The starting design was a 124-residue nanobody that sat against a largely helical face of its target, an ABM domain-containing protein from Alphaproteobacteria, with CDR3 reaching across to a neighbouring strand. All structures and outcomes here were computed by structure prediction, and no binding was measured.

Target: MICRYAFFVGTVREGMDEAMRDYVMETMLPLWRRFDGAEQVRVLFGVEQDPDGDPIPLVLAISYQDEAAMNKALESPARYEAKELLPGFFERFLDGHLLHYVMEINSFEPDRS

Starting nanobody: QVQLQESGGGLVQPGGSLRLSCAASGFTISDYYMSWVRQAPGEGREWVSGITARGGFTDYADSVKGRFTIARDNVKNTLYLLMDSLKSDDTAVYYCAKKEYDPSTDSPSPSRSWGQGTQVTVSS

Modelled complex:
């Protein structure tokens, strides 16, 4: 199981935090949910961070069974539609850039006994 | 080689209408995210509206939503801003902008192309 993280690094433009979150949930998320082969789609909004860290107001985390499933999703029509929205997203909401990391997932249930 | 030329500005009364044009040369406008940005005297630039490349998805600043319409004509390679119900707060120089996008990083390019701007004055 792997996750491809998209880190939206930067400063949300003045007064745009709520508008950005609404746009992400209403306009971008429907496209991300249509990525072929995705196992789970998580949208993460920044709540708190270390004062010296780069600001990260938004993270998209999409998990896949394996790298082959991920590569298929990256070629899907929905992925290209989502990429077309990125220039407008940055111009309107975020003074920043996008970083991607692909990570192996190892998941464990917490001890409840 | 990339050139953007805005036109169609002028003096108009409150409640009036204007159509701004942005003639593009050196590139095909439907291949890029295109936007209108305005600057009032003594203020920074404010994003007004944008249109995505192939999909033609349009969006608007809250201050102009329902009053302005962005459109493009691929035959004339021209971007438009149709402005209705104009208010004194719409007085500004309006710029057409081409936003570069770096597909290798999925991030905005630092490169940006502007036109010379066209003045819109809503009489006060």

Numbering is sequential along each chain and follows no antibody scheme. The interface centred on target Glu91, which took hydrogen bonds from binder Tyr33 and Ser35 and formed a salt bridge with binder Arg112. The nanobody's framework Trp47 lay against target Glu91 and Arg92. In CDR2, Arg54 and Asp59 paired with target Glu84 and Arg92, respectively, while Phe57 rested on target Thr27 and Leu85. CDR3 stretched over target Lys83, Pro87 and Phe90 to Leu98 and His100.

## Mutant 1

The binder received p.Tyr33Met in CDR1 and p.Ala53Ser in CDR2. Tyr33 had covered target Pro87, Gly88 and Glu91, whereas Ala53 only grazed target Glu84. The pair was predicted to destabilize the complex severely, so the start remained the running best. No reliable pose emerged. Losing the tyrosine was a plausible cause, though the two mutations were not separated.

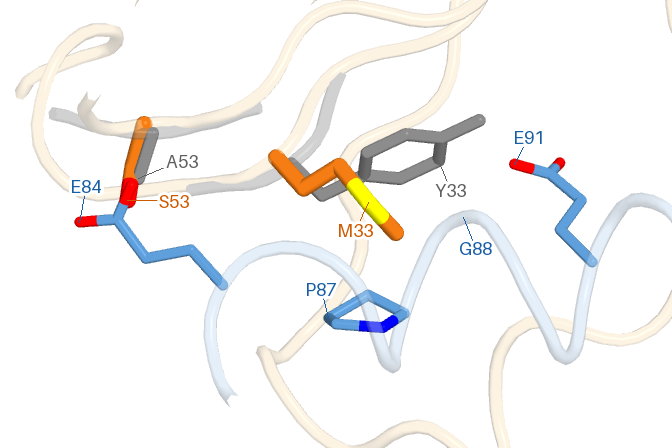
Mutations p.Tyr33Met and p.Ala53Ser laid onto the earlier pose, with old side chains gray, new ones orange, and target Glu84, Pro87, Gly88 and Glu91 blue. Dashes in these pictures mark polar contacts in a single prediction; the text follows the consensus of the predictions, so the two can differ.

## Mutant 2

In CDR2, p.Arg54Gly removed the arginine paired with target Glu84, while p.Ala97His replaced an alanine at the base of CDR3 that had no consistent target contact. This mutant was predicted to bind better and became the running best.

Binder His97 lay against target Glu91 and hydrogen-bonded to it, and Trp47 gained a bond to the same glutamate. Gly54 only brushed target Glu84, and binder Gly55 and Arg112 lost their links to target Glu84 and Glu91, respectively. The new bonds around Glu91 may have outweighed those losses, but neither mutation was tested alone.

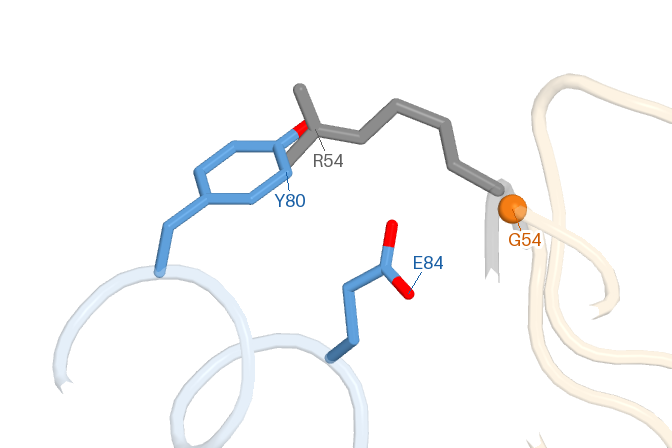
The p.Arg54Gly site beside target Tyr80 and Glu84.

## Mutant 3

On its own, p.Tyr33Lys put a flexible cation in place of the ring covering target Pro87, Gly88 and Glu91. The mutant was expected to be a far weaker binder and was dropped. It could not be placed with confidence, suggesting that a charge complementary to Glu91 was no substitute for the tyrosine's flat surface and hydroxyl.

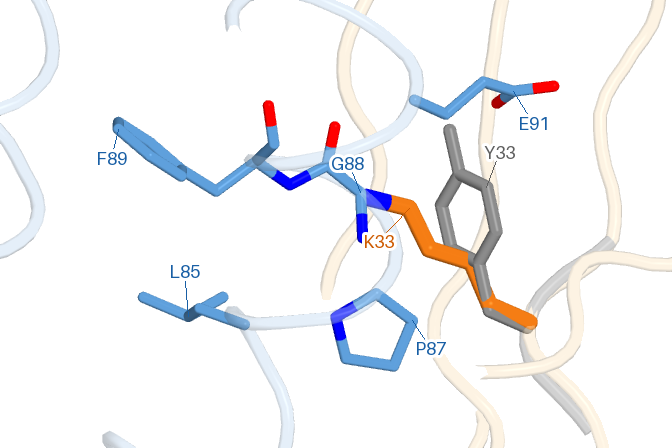
Mutation p.Tyr33Lys laid onto the earlier pose, near target Pro87, Gly88 and Glu91.

## Mutant 4

In CDR3, p.Lys99Ile replaced a lysine that sat near another positive charge, target Arg13. The mutation was predicted to stabilize the complex, and it joined Gly54 and His97 in the running best. Ile99 nestled against target Pro87 and Glu91, although binder Phe57 lost a contact with target Tyr23. The gain probably came from relieving repulsion and offering the proline ring a nonpolar partner.

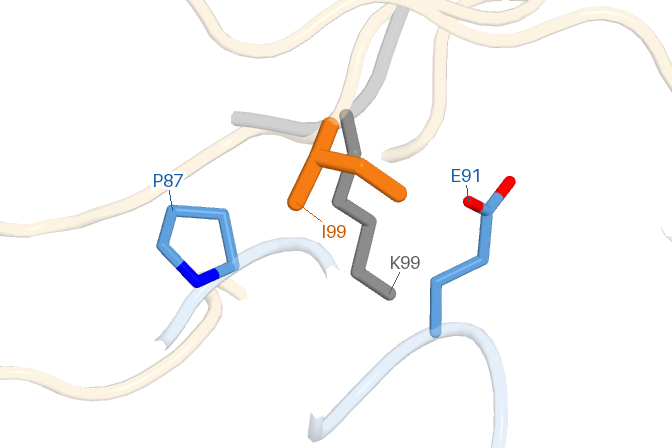
The p.Lys99Ile site with target Pro87 and Glu91.

## Mutant 5

Two CDR3 prolines changed through p.Pro103Ile and p.Pro108Gly. Pro103 had scarcely reached target Lys83, and Pro108 had rested on target Phe90. The mutant was predicted to bind worse, and neither mutation was kept.

Ile103 contacted target Lys83, including a hydrogen bond from its backbone, and Gly108 bonded main chain to main chain with target Leu98. Binder Asp106 gained salt bridges, but Ser107 lost its hold on the target strand and Gly54 lost a backbone bond it had by then formed to target Glu84. Prolines restrain a loop, so removing two may have cost more than the new contacts repaid.

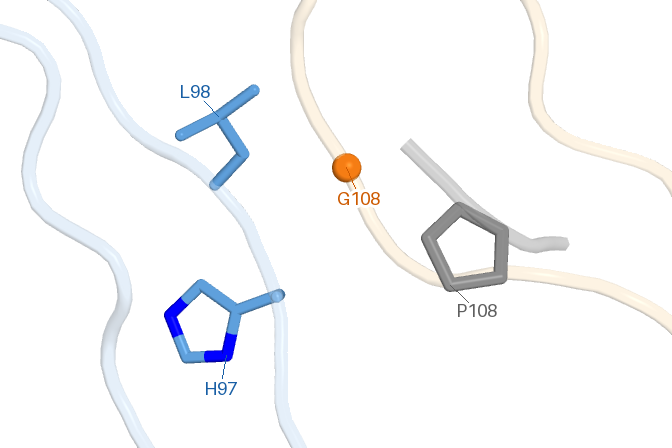
Mutation p.Pro108Gly near target His97 and Leu98, with the old binder laid onto the new pose.

## Mutant 6

Also in CDR3, p.Tyr101Phe came with p.Asp106Glu. Tyr101 had lain on target Leu86, Pro87 and Phe90, while Asp106 paired with target Lys83 and touched Leu86 and His100. Predicted binding was essentially unchanged, and the running best stood.

Phe101 kept the same partners, so the hydroxyl seemed dispensable. The longer Glu106 added a salt bridge to target Arg79 and a hydrogen bond to target His100, perhaps to little effect because water competes for such groups.

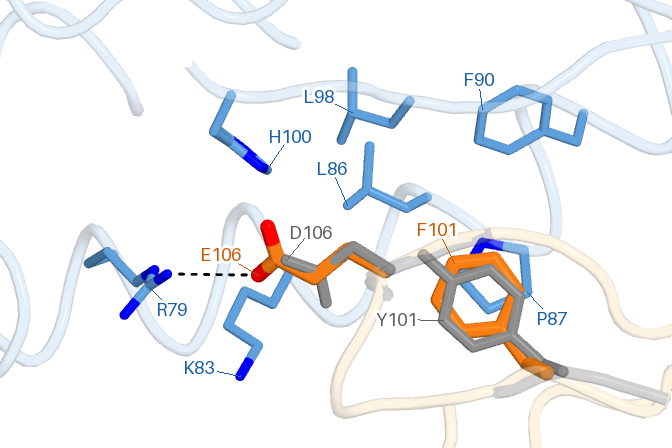
Mutations p.Tyr101Phe and p.Asp106Glu among target Arg79, Lys83, Leu86, Pro87, Phe90 and His100.

## Mutant 7

Mutations p.Thr52Asn in CDR2 and p.Ser107Asn in CDR3 exchanged hydroxyls for amides. Thr52 had leaned on target Glu84, and Ser107 had touched target His97 and hydrogen-bonded to the backbone of target Leu98. Expected to be a weaker binder, this mutant was set aside.

Asn52 made a hydrogen bond to target Glu84, but binder Gly54 lost its own, and Asn107 found no lasting partner. Either disturbance could have contributed.

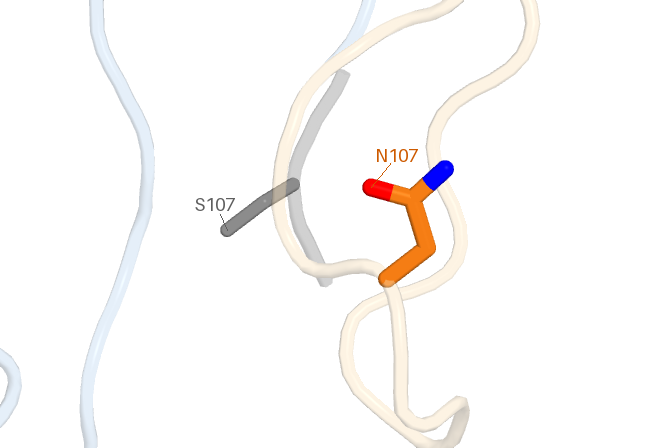
Mutation p.Ser107Asn, with the old binder laid onto the new pose and no target residue near enough to draw.

## Mutant 8

Here p.Tyr33Asp replaced the ring over target Pro87, Gly88 and Glu91, and p.Pro108Leu replaced the proline on target Phe90. Together they were predicted to destabilize the complex greatly and were discarded. There was no trustworthy pose to inspect, but an aspartate would plausibly have given up packing while repelling target Glu91.

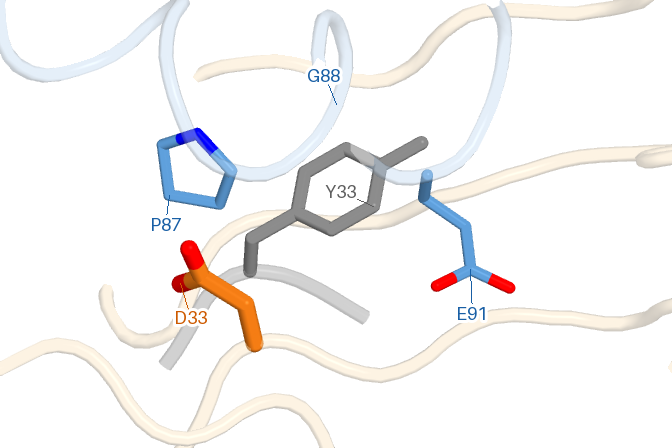
The p.Tyr33Asp site with target Pro87, Gly88 and Glu91.

## Mutant 9

Two tyrosines became leucines in p.Tyr33Leu and p.Tyr101Leu. Both had touched target Pro87, with Tyr33 also bonding to target Glu91 and Tyr101 reaching target Leu86 and Phe90. The mutant was predicted to bind far worse and was not retained.

Both leucines still met Pro87, but Leu33 lost all contact with Glu91 and Leu101 fell short of Phe90. Hydrophobic bulk alone was apparently insufficient at one or both positions.

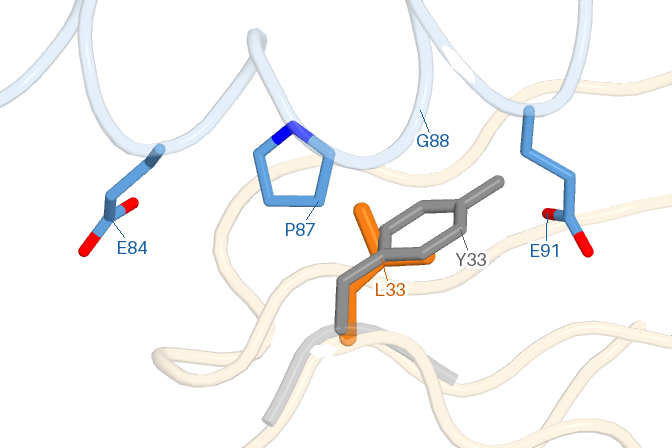
Mutation p.Tyr33Leu beside target Glu84, Pro87, Gly88 and Glu91.

## Mutant 10

This time p.Tyr33Asp came alone, again removing the ring that spanned target Pro87, Gly88 and Glu91. A much weaker binder was expected, leaving the running best unchanged.

Asp33 touched only Pro87. Binder Trp47 also lost its bond to target Glu91, and Thr52 and Gly54 let go of target Glu84. This mutation was therefore enough for a large predicted loss, possibly because the tyrosine also kept its neighbours seated.

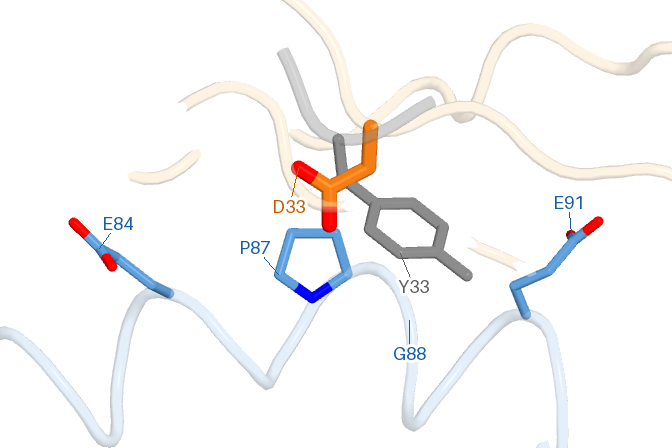
Mutation p.Tyr33Asp near target Glu84, Pro87, Gly88 and Glu91.

## Mutant 11

With p.Tyr33His, a smaller ring replaced the tyrosine bonded to target Glu91, while p.Gly54Tyr enlarged the residue whose backbone bonded to target Glu84. The combination was predicted to bind much worse and went no further.

His33 still covered target Pro87 and Gly88 but missed Glu91, and Tyr54 only skimmed Glu84. Histidine was probably too short to stand in for tyrosine, although the bulk at position 54 may have shared the blame.

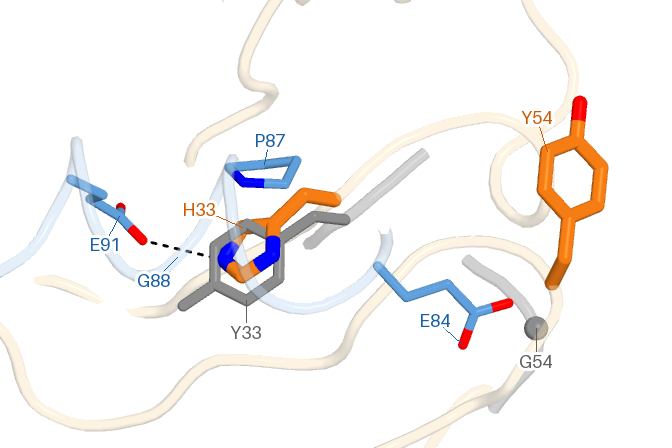
Mutations p.Tyr33His and p.Gly54Tyr with target Glu84, Pro87, Gly88 and Glu91.

## Mutant 12

Mutation p.Pro108Tyr placed an aromatic ring where the proline had met target Phe90. The complex was predicted to be about as stable as before, so the proline stayed. Tyr108 spread over target Leu86, Pro87 and Phe90, but binder Tyr101 gave up the first two. One ring seemed simply to have taken over the other's surface.

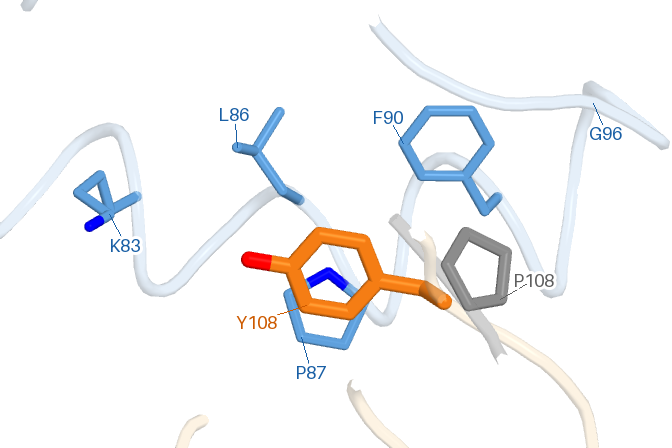
Mutation p.Pro108Tyr among target Lys83, Leu86, Pro87, Phe90 and Gly96.

## Mutant 13

In CDR3, p.Pro103Asp changed the proline that grazed target Lys83, and p.Ser107Asn changed the serine that held target His97 and Leu98. The mutant was expected to bind about equally well and was not adopted.

Asp103 hardly reached target His100, Asn107 had no stable contact, and binder Pro108 left target Phe90. However, binder Tyr101 took over both strand contacts, which may have compensated for the missing serine.

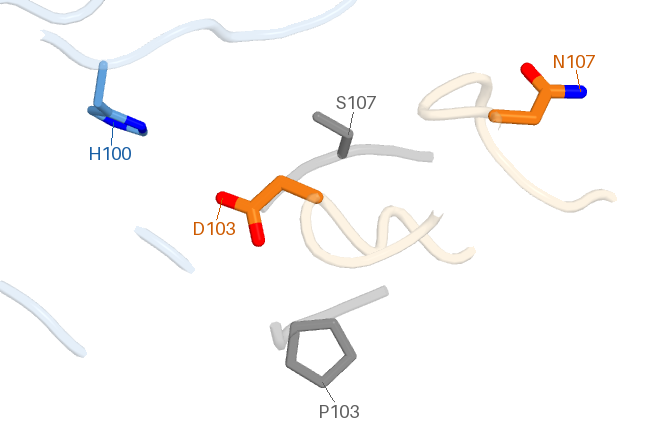
Mutations p.Pro103Asp and p.Ser107Asn with target His100, the old binder laid onto the new pose.

## Mutant 14

Mutation p.Tyr101Gln replaced the ring on target Leu86, Pro87 and Phe90, and p.Arg112Glu reversed the charge of a CDR3 residue that no longer had a steady target partner. The pair was predicted to stabilize the complex, and both entered the running best.

Gln101 touched only Pro87, and Glu112 made no persistent contact. Binder Phe57 and Asp106 gained packing against target Tyr23 and Lys83, respectively, while binder His97 kept its bond to target Glu91 but lost its packing there. These shifts did not clearly explain the gain, and neither mutation could be credited alone.

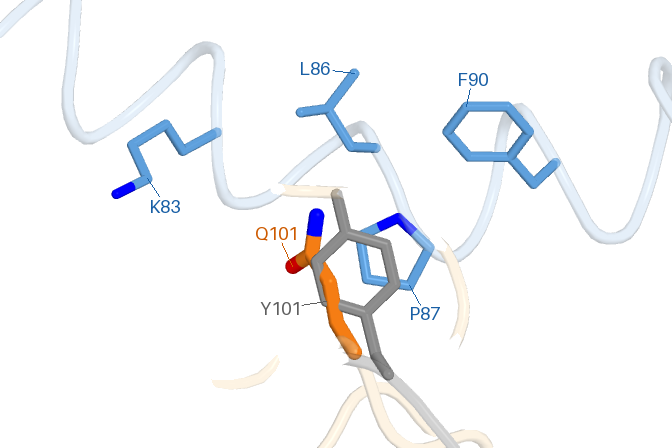
Mutation p.Tyr101Gln beside target Lys83, Leu86, Pro87 and Phe90.

## Mutant 15

Next, p.Gly54Ala accompanied p.Asp106Leu. The backbone of Gly54 had bonded to target Glu84, while Asp106 had paired with target Lys83 and rested on Leu86. This mutant was expected to be a far weaker binder, and the running best held.

Ala54 made only glancing contact with Glu84, as did Leu106 with target Leu98. Losing the salt bridge, the backbone bond or both was the likely cause.

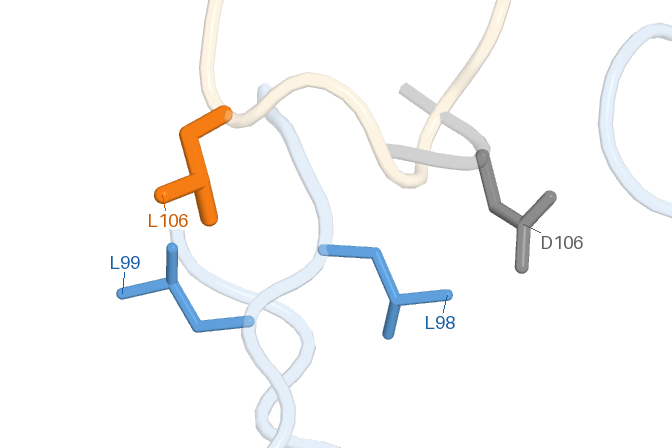
Mutation p.Asp106Leu near target Leu98 and Leu99, with the old binder laid onto the new pose.

## Mutant 16

Two positive charges arrived with p.Thr52Lys and p.Ile99Arg. Thr52 had contacted target Glu84, and Ile99 had sat against target Pro87 and Glu91. The mutations were predicted to destabilize the complex markedly and were rejected. The pose was too uncertain to assign contacts. Despite the nearby glutamates, long cations may have fitted poorly, consistent with the earlier preference for isoleucine over lysine at position 99.

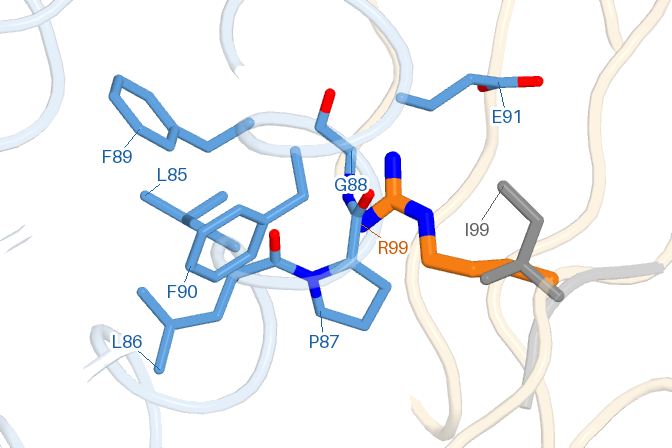
Mutation p.Ile99Arg laid onto the earlier pose, alongside target Leu85 through Glu91.

## What the predictions favored

The overall best was mutant 14, which carried p.Arg54Gly, p.Ala97His, p.Lys99Ile, p.Tyr101Gln and p.Arg112Glu. It was predicted to bind far better than the start, with a confidently modelled interface.

Final nanobody: QVQLQESGGGLVQPGGSLRLSCAASGFTISDYYMSWVRQAPGEGREWVSGITAGGGFTDYADSVKGRFTIARDNVKNTLYLLMDSLKSDDTAVYYCHKIEQDPSTDSPSPSESWGQGTQVTVSS

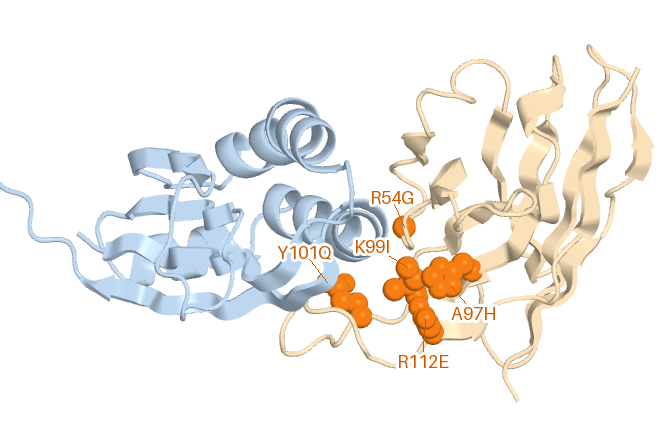
The final complex, with the target pale blue, the binder pale orange and side chains that differ from the start as orange spheres.

Above all, the predictions favored surrounding target Glu91 with hydrogen-bond donors, here binder Tyr33, Ser35, Trp47 and His97, while covering target Pro87. Tyr33 did both jobs, and every mutant lacking it was predicted to bind far worse. At binder position 99, nonpolar isoleucine was preferred to a positive charge.

Around that core, the favored binder set small residues, Thr52 and Gly54, against target Glu84, and aromatic Phe57 against target Tyr23, Thr27 and Leu85. Its acidic residues at 59 and 106 met target Arg92 and Lys83, with either aspartate or glutamate serving at 106. Support for these choices was less direct, since positions 35, 47, 57 and 59 were never varied, and 52, 54, 97 and 106 changed only in pairs. Binder positions 101, 103, 107 and 108 tolerated some substitutions, though extra contacts did not reliably improve predicted binding.

The predictions argued against replacing Tyr33, placing long cations at 52 and 99, removing both Pro103 and Pro108, or enlarging Gly54 while giving up the acid at 106.